The target is thymidylate kinase from Thermotogota.

Target sequence: MFISFEGIDGSGKSTQVALFREYLERNSMEYVFIREPGGTQAGEDIREILLHNEYKLFPETELLLFMASRAQIVREVIIPALKKKKLVLADRFLDSSVAYQGYGRGLSIQMVTTLNEFSTGGVTPHLTLFIDVPVDVAVKRMRREMKHDKIEMESLDFFKRVRQGYLELAKRDPKRILVIDGTMSVEKIHEQVVKEFLLCLKKLGHGL

Starting binder: MAKVDFGRLYMLVQLQNDDDDVYPVLIRAAKEVQRQAESKDGKKKKETNAQVMKRVLKEHKKEKKRDEALRKRR

None of these binders has been made or tested, so every structure and binding effect here is a computed prediction.

The first variant changes the binder's Gly7 to Ala and Leu26 to Asn, and predicted affinity falls sharply. Gly7 sits at the edge of contact with the target's Arg105 and Phe158, while Leu26 rests on the target's Phe159. The variant has no reliable modelled placement. Crowding at position 7 or a polar amide against an aromatic ring could be responsible. The starting design remains the incumbent, the best so far.

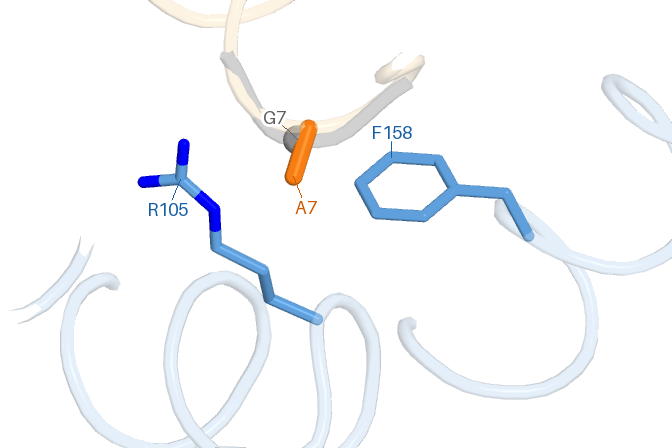
Gly7 to Ala, with the old residue in gray, the new in orange, and the target's Arg105 and Phe158 in blue. Only one of the repeated predictions is pictured each time, with dashes for its possible hydrogen bonds; the text counts only contacts that most of the models share.

Changing Gln51 to Glu leaves predicted affinity about the same. This residue in the binder's third helix only grazes the target's Glu54, and the glutamate finds no lasting partner. A new salt bridge from binder Lys31 to target Glu152 brings no evident benefit, and the incumbent stays.

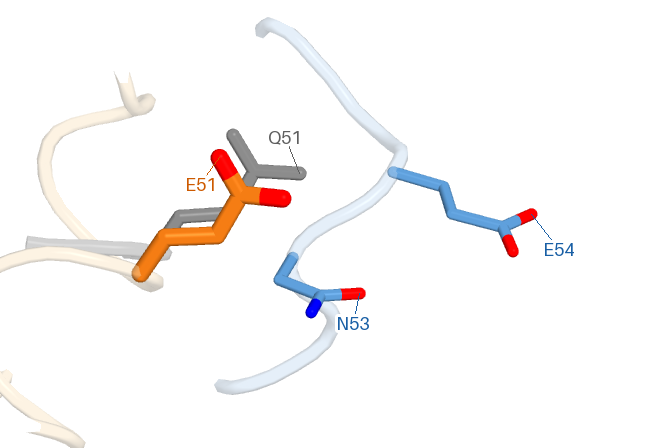
Gln51 to Glu, beside the target's Asn53 and Glu54.

With Arg8 to Thr, predicted affinity is essentially unchanged. The arginine, in the first helix, forms a salt bridge with the target's Glu62 but lies near its positively charged Arg105. Threonine hydrogen-bonds to both, so the lost attraction may be offset by new bonds and less repulsion. The replacement is not kept.

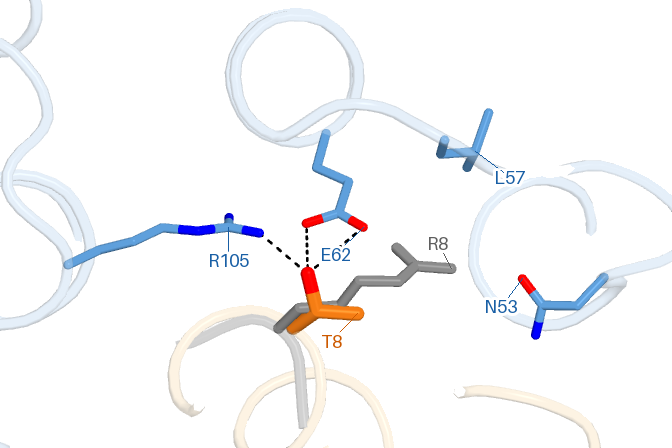
Arg8 to Thr, with the target's Asn53, Leu57, Glu62 and Arg105.

Pairing Tyr10 to Trp with Ala30 to Ile lowers predicted affinity. Tryptophan keeps the tyrosine's contacts with target Asp9, Tyr100, Phe158 and Phe159, but loses the hydrogen bond to target Arg92. Ile30 settles against the target's Ile151, while binder Phe6 loses that contact and binder Tyr23 loses its bond to target Ser155. The added bulk may displace neighbors, and neither replacement is retained.

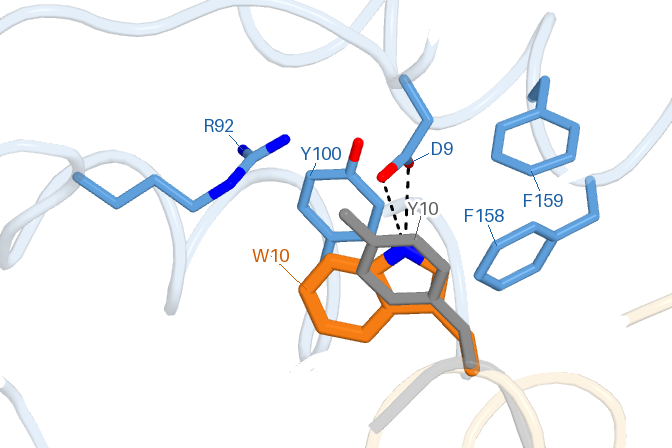
Tyr10 to Trp, among the target's Asp9, Arg92, Tyr100, Phe158 and Phe159.

Gln14 to Gly and Ala30 to Ser together give lower predicted affinity. Glycine gives up faint contacts with the target's Arg47 and Arg92, while serine, like alanine, just brushes its Ile151. Binder Tyr10 also slips off target Phe158. A flexible glycine may loosen the first helix, though the serine could contribute too. The incumbent holds.

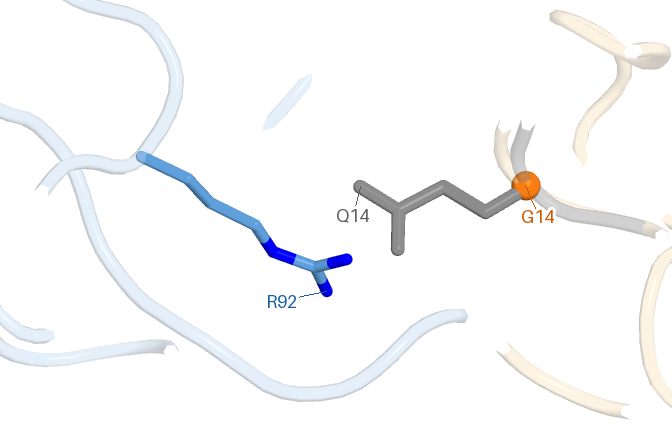
Gln14 to Gly, near the target's Arg92.

When Gly7 to Ser is combined with Met11 to Lys, predicted affinity falls steeply. Met11 normally lies against the target's Leu50, Glu62 and Phe66, and the variant yields no convincing complex. A charge may be costly in that partly hydrophobic patch, even with Glu62 nearby, or position 7 may lack room for a side chain. Both replacements are dropped.

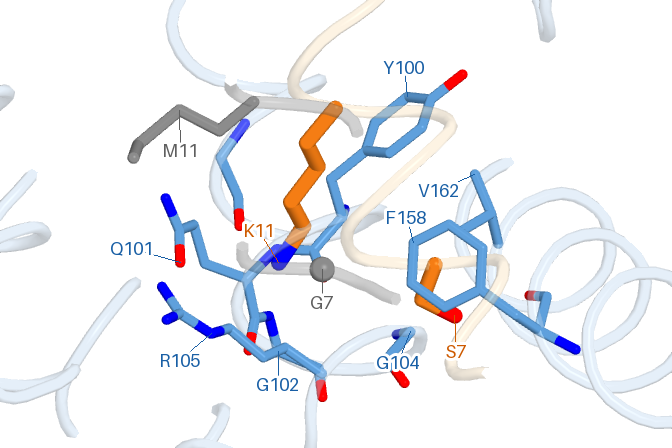
Met11 to Lys and Gly7 to Ser, overlaid on the earlier pose, with target residues including Tyr100, Gln101, Arg105 and Phe158.

The next variant carries Arg8 to Ser and Leu15 to Met, and predicted affinity rises. Serine hydrogen-bonds to the target's Glu62 without placing a positive charge beside its Arg105. Methionine keeps leucine's contacts with target Pro37, Arg47, Leu50 and Leu51, and its flexible chain may fit them more comfortably. Elsewhere, binder Leu12 reaches target Leu51, and binder Thr48 engages target Asn53 and Glu54. Neither replacement can take sole credit, and both enter the new incumbent.

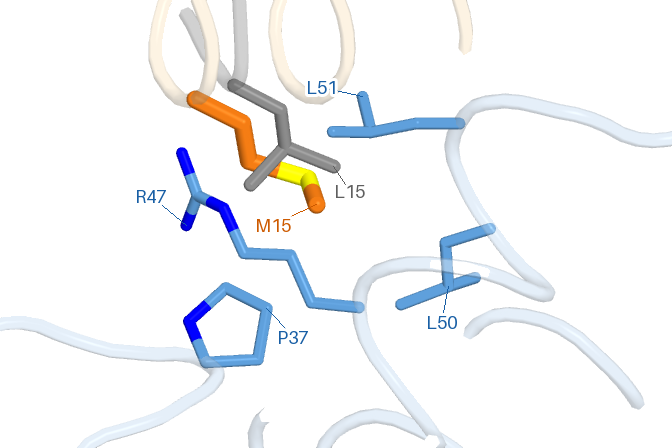
Leu15 to Met, against the target's Pro37, Arg47, Leu50 and Leu51.

With Ala30 to Trp and Gln51 to Asn, predicted affinity is much lower. Tryptophan presses on the target's Ile151, while Asn51 has no stable partner. Binder Tyr23 switches its hydrogen bond from target Ser155 to Glu152, and binder Phe6 loses target Glu154. These shifts suggest that the large ring disturbs the surrounding fit, though its effect is not isolated. The incumbent stays.

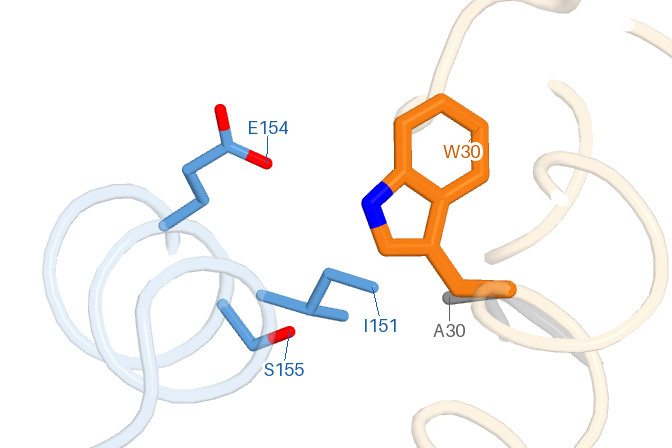
Ala30 to Trp, beside the target's Ile151, Glu154 and Ser155.

Asp18 to Thr plus Lys31 to His leaves predicted affinity roughly level. Binder position 18, in a loop, has no persistent contact before or after. Histidine trades lysine's salt bridge with target Asp149 for a hydrogen bond and still touches target Ile151, apparently an adequate substitute. Neither change is carried forward.

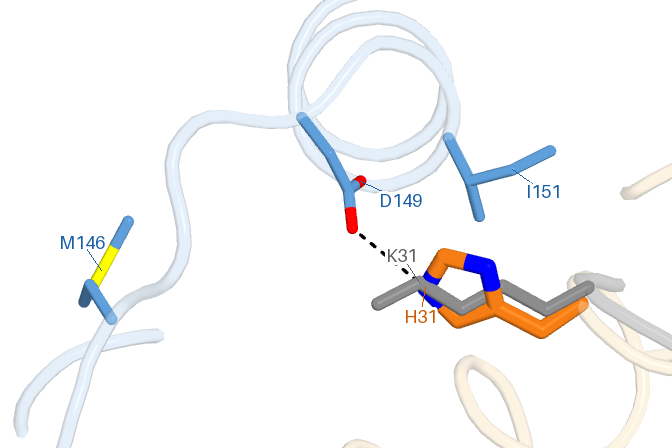
Lys31 to His, with the target's Met146, Asp149 and Ile151.

After Tyr10 to Arg and Lys31 to Arg, predicted affinity falls a long way. The binder adopts a different pose, with Arg10 making no consistent contact and Arg31 beside the target's Arg21 and Glu25. Arginine probably suits neither the aromatic patch that held Tyr10 nor the target's nearby Arg92, although the second replacement may also matter. The variant is set aside.

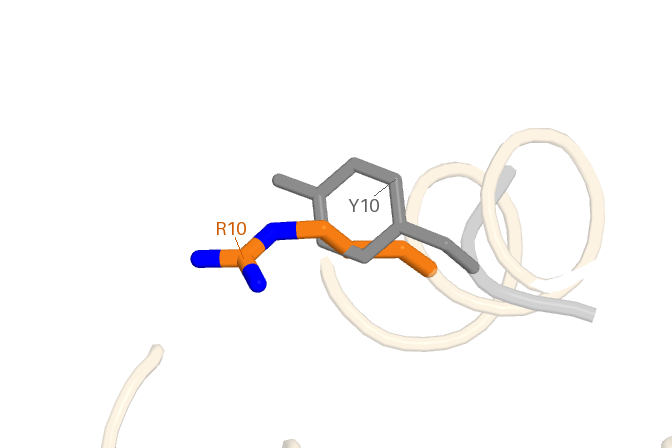
Tyr10 to Arg, with the old binder overlaid on the new pose and no target residue close enough to draw.

A variant with Asp18 to Met and Leu26 to Gln has far lower predicted affinity. Position 18 remains unengaged, and glutamine still reaches the target's Phe159, but its polar amide is plausibly a poorer partner for that ring. The binder's Gln16, Tyr23 and Thr48 also lose contacts with target Leu51, Ser155 and Asn53, respectively. The incumbent is unchanged.

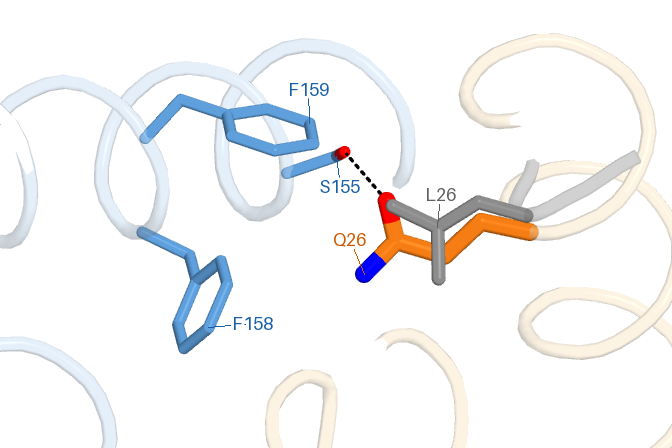
Leu26 to Gln, near the target's Ser155, Phe158 and Phe159.

Ser8 to Gly comes with Val56 to Phe, and predicted affinity falls. Glycine loses the hydrogen bond to target Glu62, which now lies near the binder's similarly charged Asp5. Position 56 has no regular target contact with either side chain. The missing bond or a less stable helix could explain the result, as could an indirect effect of Phe56. The incumbent stands.

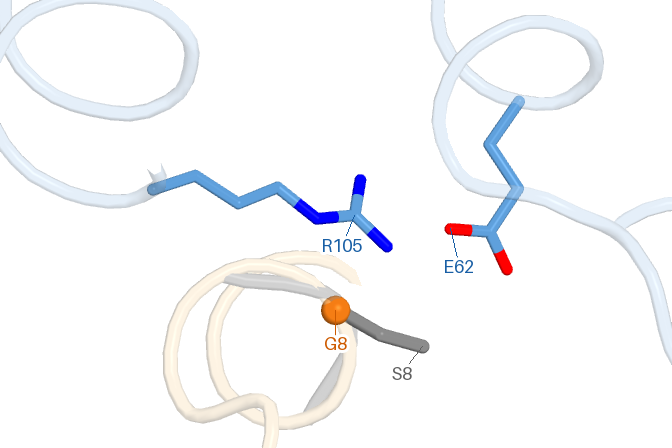
Ser8 to Gly, with the target's Glu62 and Arg105.

Combining Phe6 to Glu with Tyr10 to Phe makes predicted affinity much lower, with no dependable bound structure. Phe6 had rested on the target's Glu154, Ser155 and Phe158, so glutamate would remove aromatic packing and bring like charges together. Phe10 also lacks the hydroxyl for bonding to target Asp9, Arg92 and Tyr100. Either loss could matter, and both replacements are discarded.

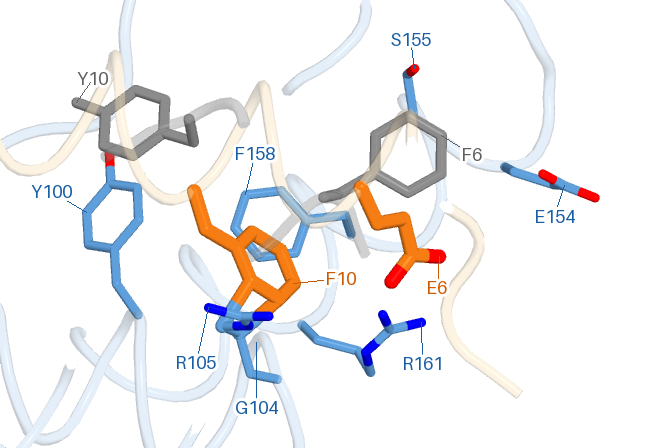
Tyr10 to Phe and Phe6 to Glu, with target residues including Tyr100, Glu154, Ser155 and Phe158.

On its own, Phe6 to Tyr leaves predicted affinity about where it was. The ring keeps its packing and adds hydrogen bonds to the target's Glu154 and the backbone of its Ile151. Those bonds may only repay the cost of taking the hydroxyl out of water. The incumbent keeps Phe6.

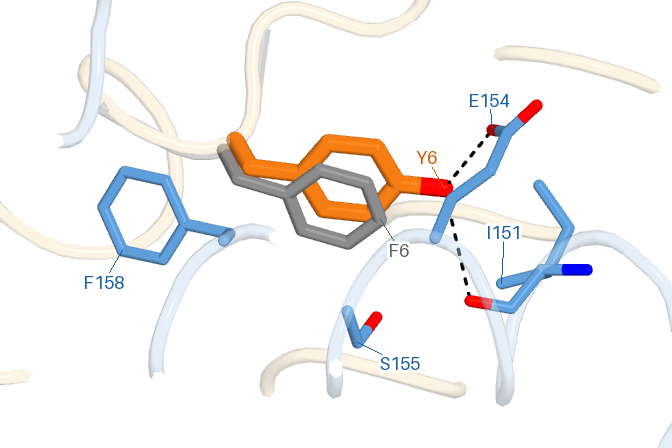
Phe6 to Tyr, among the target's Ile151, Glu154, Ser155 and Phe158.

With Val22 to Asn, predicted affinity is higher. Valine, in the second helix, offers only hydrocarbon to the target's charged Asp9. Asparagine keeps the contact and adds a hydrogen bond, a likely source of the gain. Binder Asp19 also forms a salt bridge with target Arg92, though it approaches target Asp91. This variant becomes the incumbent.

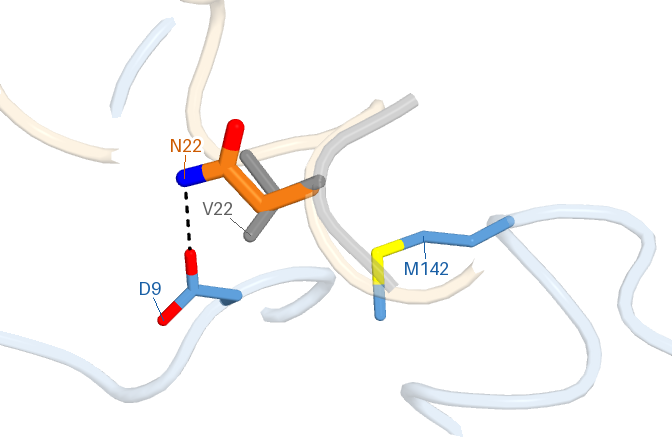
Val22 to Asn, beside the target's Asp9 and Met142.

Asp5 to Pro and Thr48 to Val send predicted affinity sharply lower, and the binder cannot be placed with confidence. Proline cannot reproduce Asp5's salt bridge with target Arg105. Valine resembles threonine in shape but lacks its hydroxyl, endangering the hydrogen bonds to target Asn53. Either loop contact may be important, and the incumbent retains both.

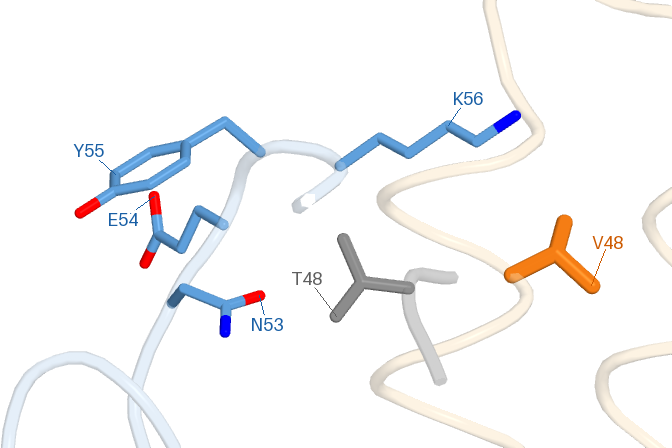
Thr48 to Val, overlaid on the earlier pose, with the target's Asn53, Glu54, Tyr55 and Lys56.

For Met15 to Lys with Tyr23 to Glu, predicted affinity falls heavily, and no credible pose emerges. Lysine would put a positive charge by the target's Leu50, Leu51 and Arg47. Glutamate would remove the ring that covers its Val139, Met142 and Phe159. Charge probably fits poorly at one or both sites, and the variant is rejected.

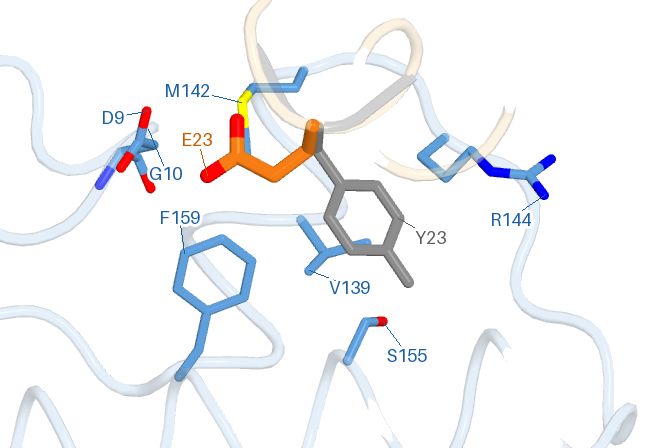
Tyr23 to Glu, overlaid on the earlier pose, with target residues including Val139, Met142, Ser155 and Phe159.

When Phe6 to Tyr is paired with Tyr10 to Ile, predicted affinity rises. Tyr6 again bonds to target Glu154 and the Ile151 backbone. Isoleucine gives up hydrogen bonds to target Arg92 and Tyr100 but still nestles against Asp9, Tyr100, Phe158 and Phe159. Binder Gln14 gains contact with target Asp9, while binder Met11 loses target Leu50. Since Tyr6 alone was neutral in an earlier incumbent, the gain may come from Ile10 or from the combination. Both are kept.

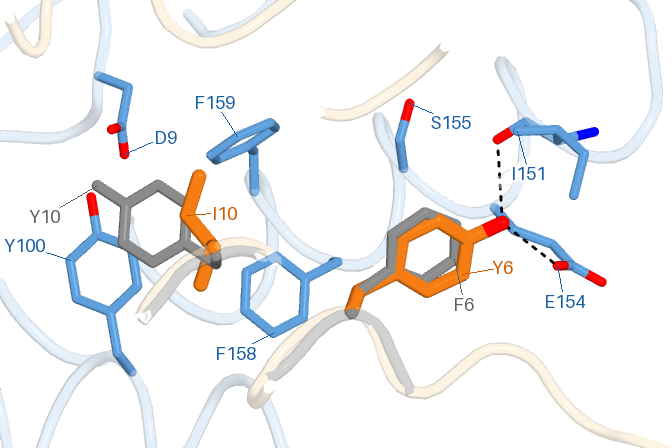
Tyr10 to Ile and Phe6 to Tyr, with target residues including Asp9, Tyr100, Ile151, Glu154 and Phe158.

That variant is the best overall, with far higher predicted affinity than the start. It carries Phe6 to Tyr, Arg8 to Ser, Tyr10 to Ile, Leu15 to Met and Val22 to Asn.

Final binder: MAKVDYGSLIMLVQMQNDDDDNYPVLIRAAKEVQRQAESKDGKKKKETNAQVMKRVLKEHKKEKKRDEALRKRR

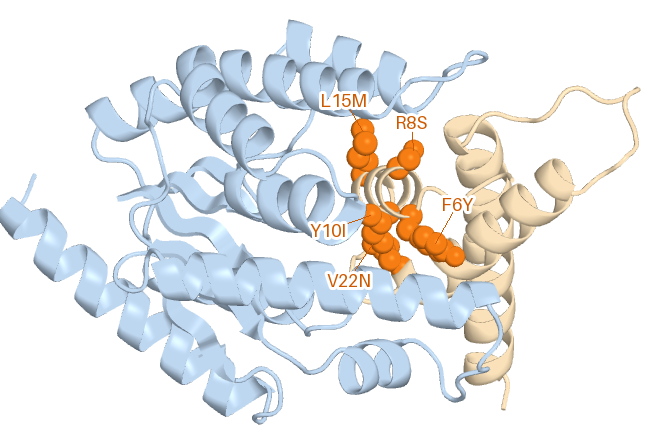
The final complex, with the target in pale blue, the binder in pale orange, and side chains that differ from the start as orange spheres.

For this target, the predictions favor a binder whose first two helices supply uncharged packing surfaces. That means Phe or Tyr at binder position 6, a hydrophobic residue such as Ile at 10 against target Tyr100, Phe158 and Phe159, Met11 against target Phe66, and Met15 by target Leu50 and Leu51. Binder Tyr23 and Leu26 complete the cover over target Phe159.

Around that core, they favor well-matched polar groups on the binder: a small hydroxyl residue at 8 for target Glu62, Asn22 for target Asp9, Asp5 for target Arg105, and Thr48 for target Asn53. They disfavor charges at binder positions 6, 10, 11, 15 and 23, amides at 26, glycine at 8 or 14, and enlarging Gly7 or Ala30. Each of those cautions comes from paired replacements, so the blame on any single position remains an inference.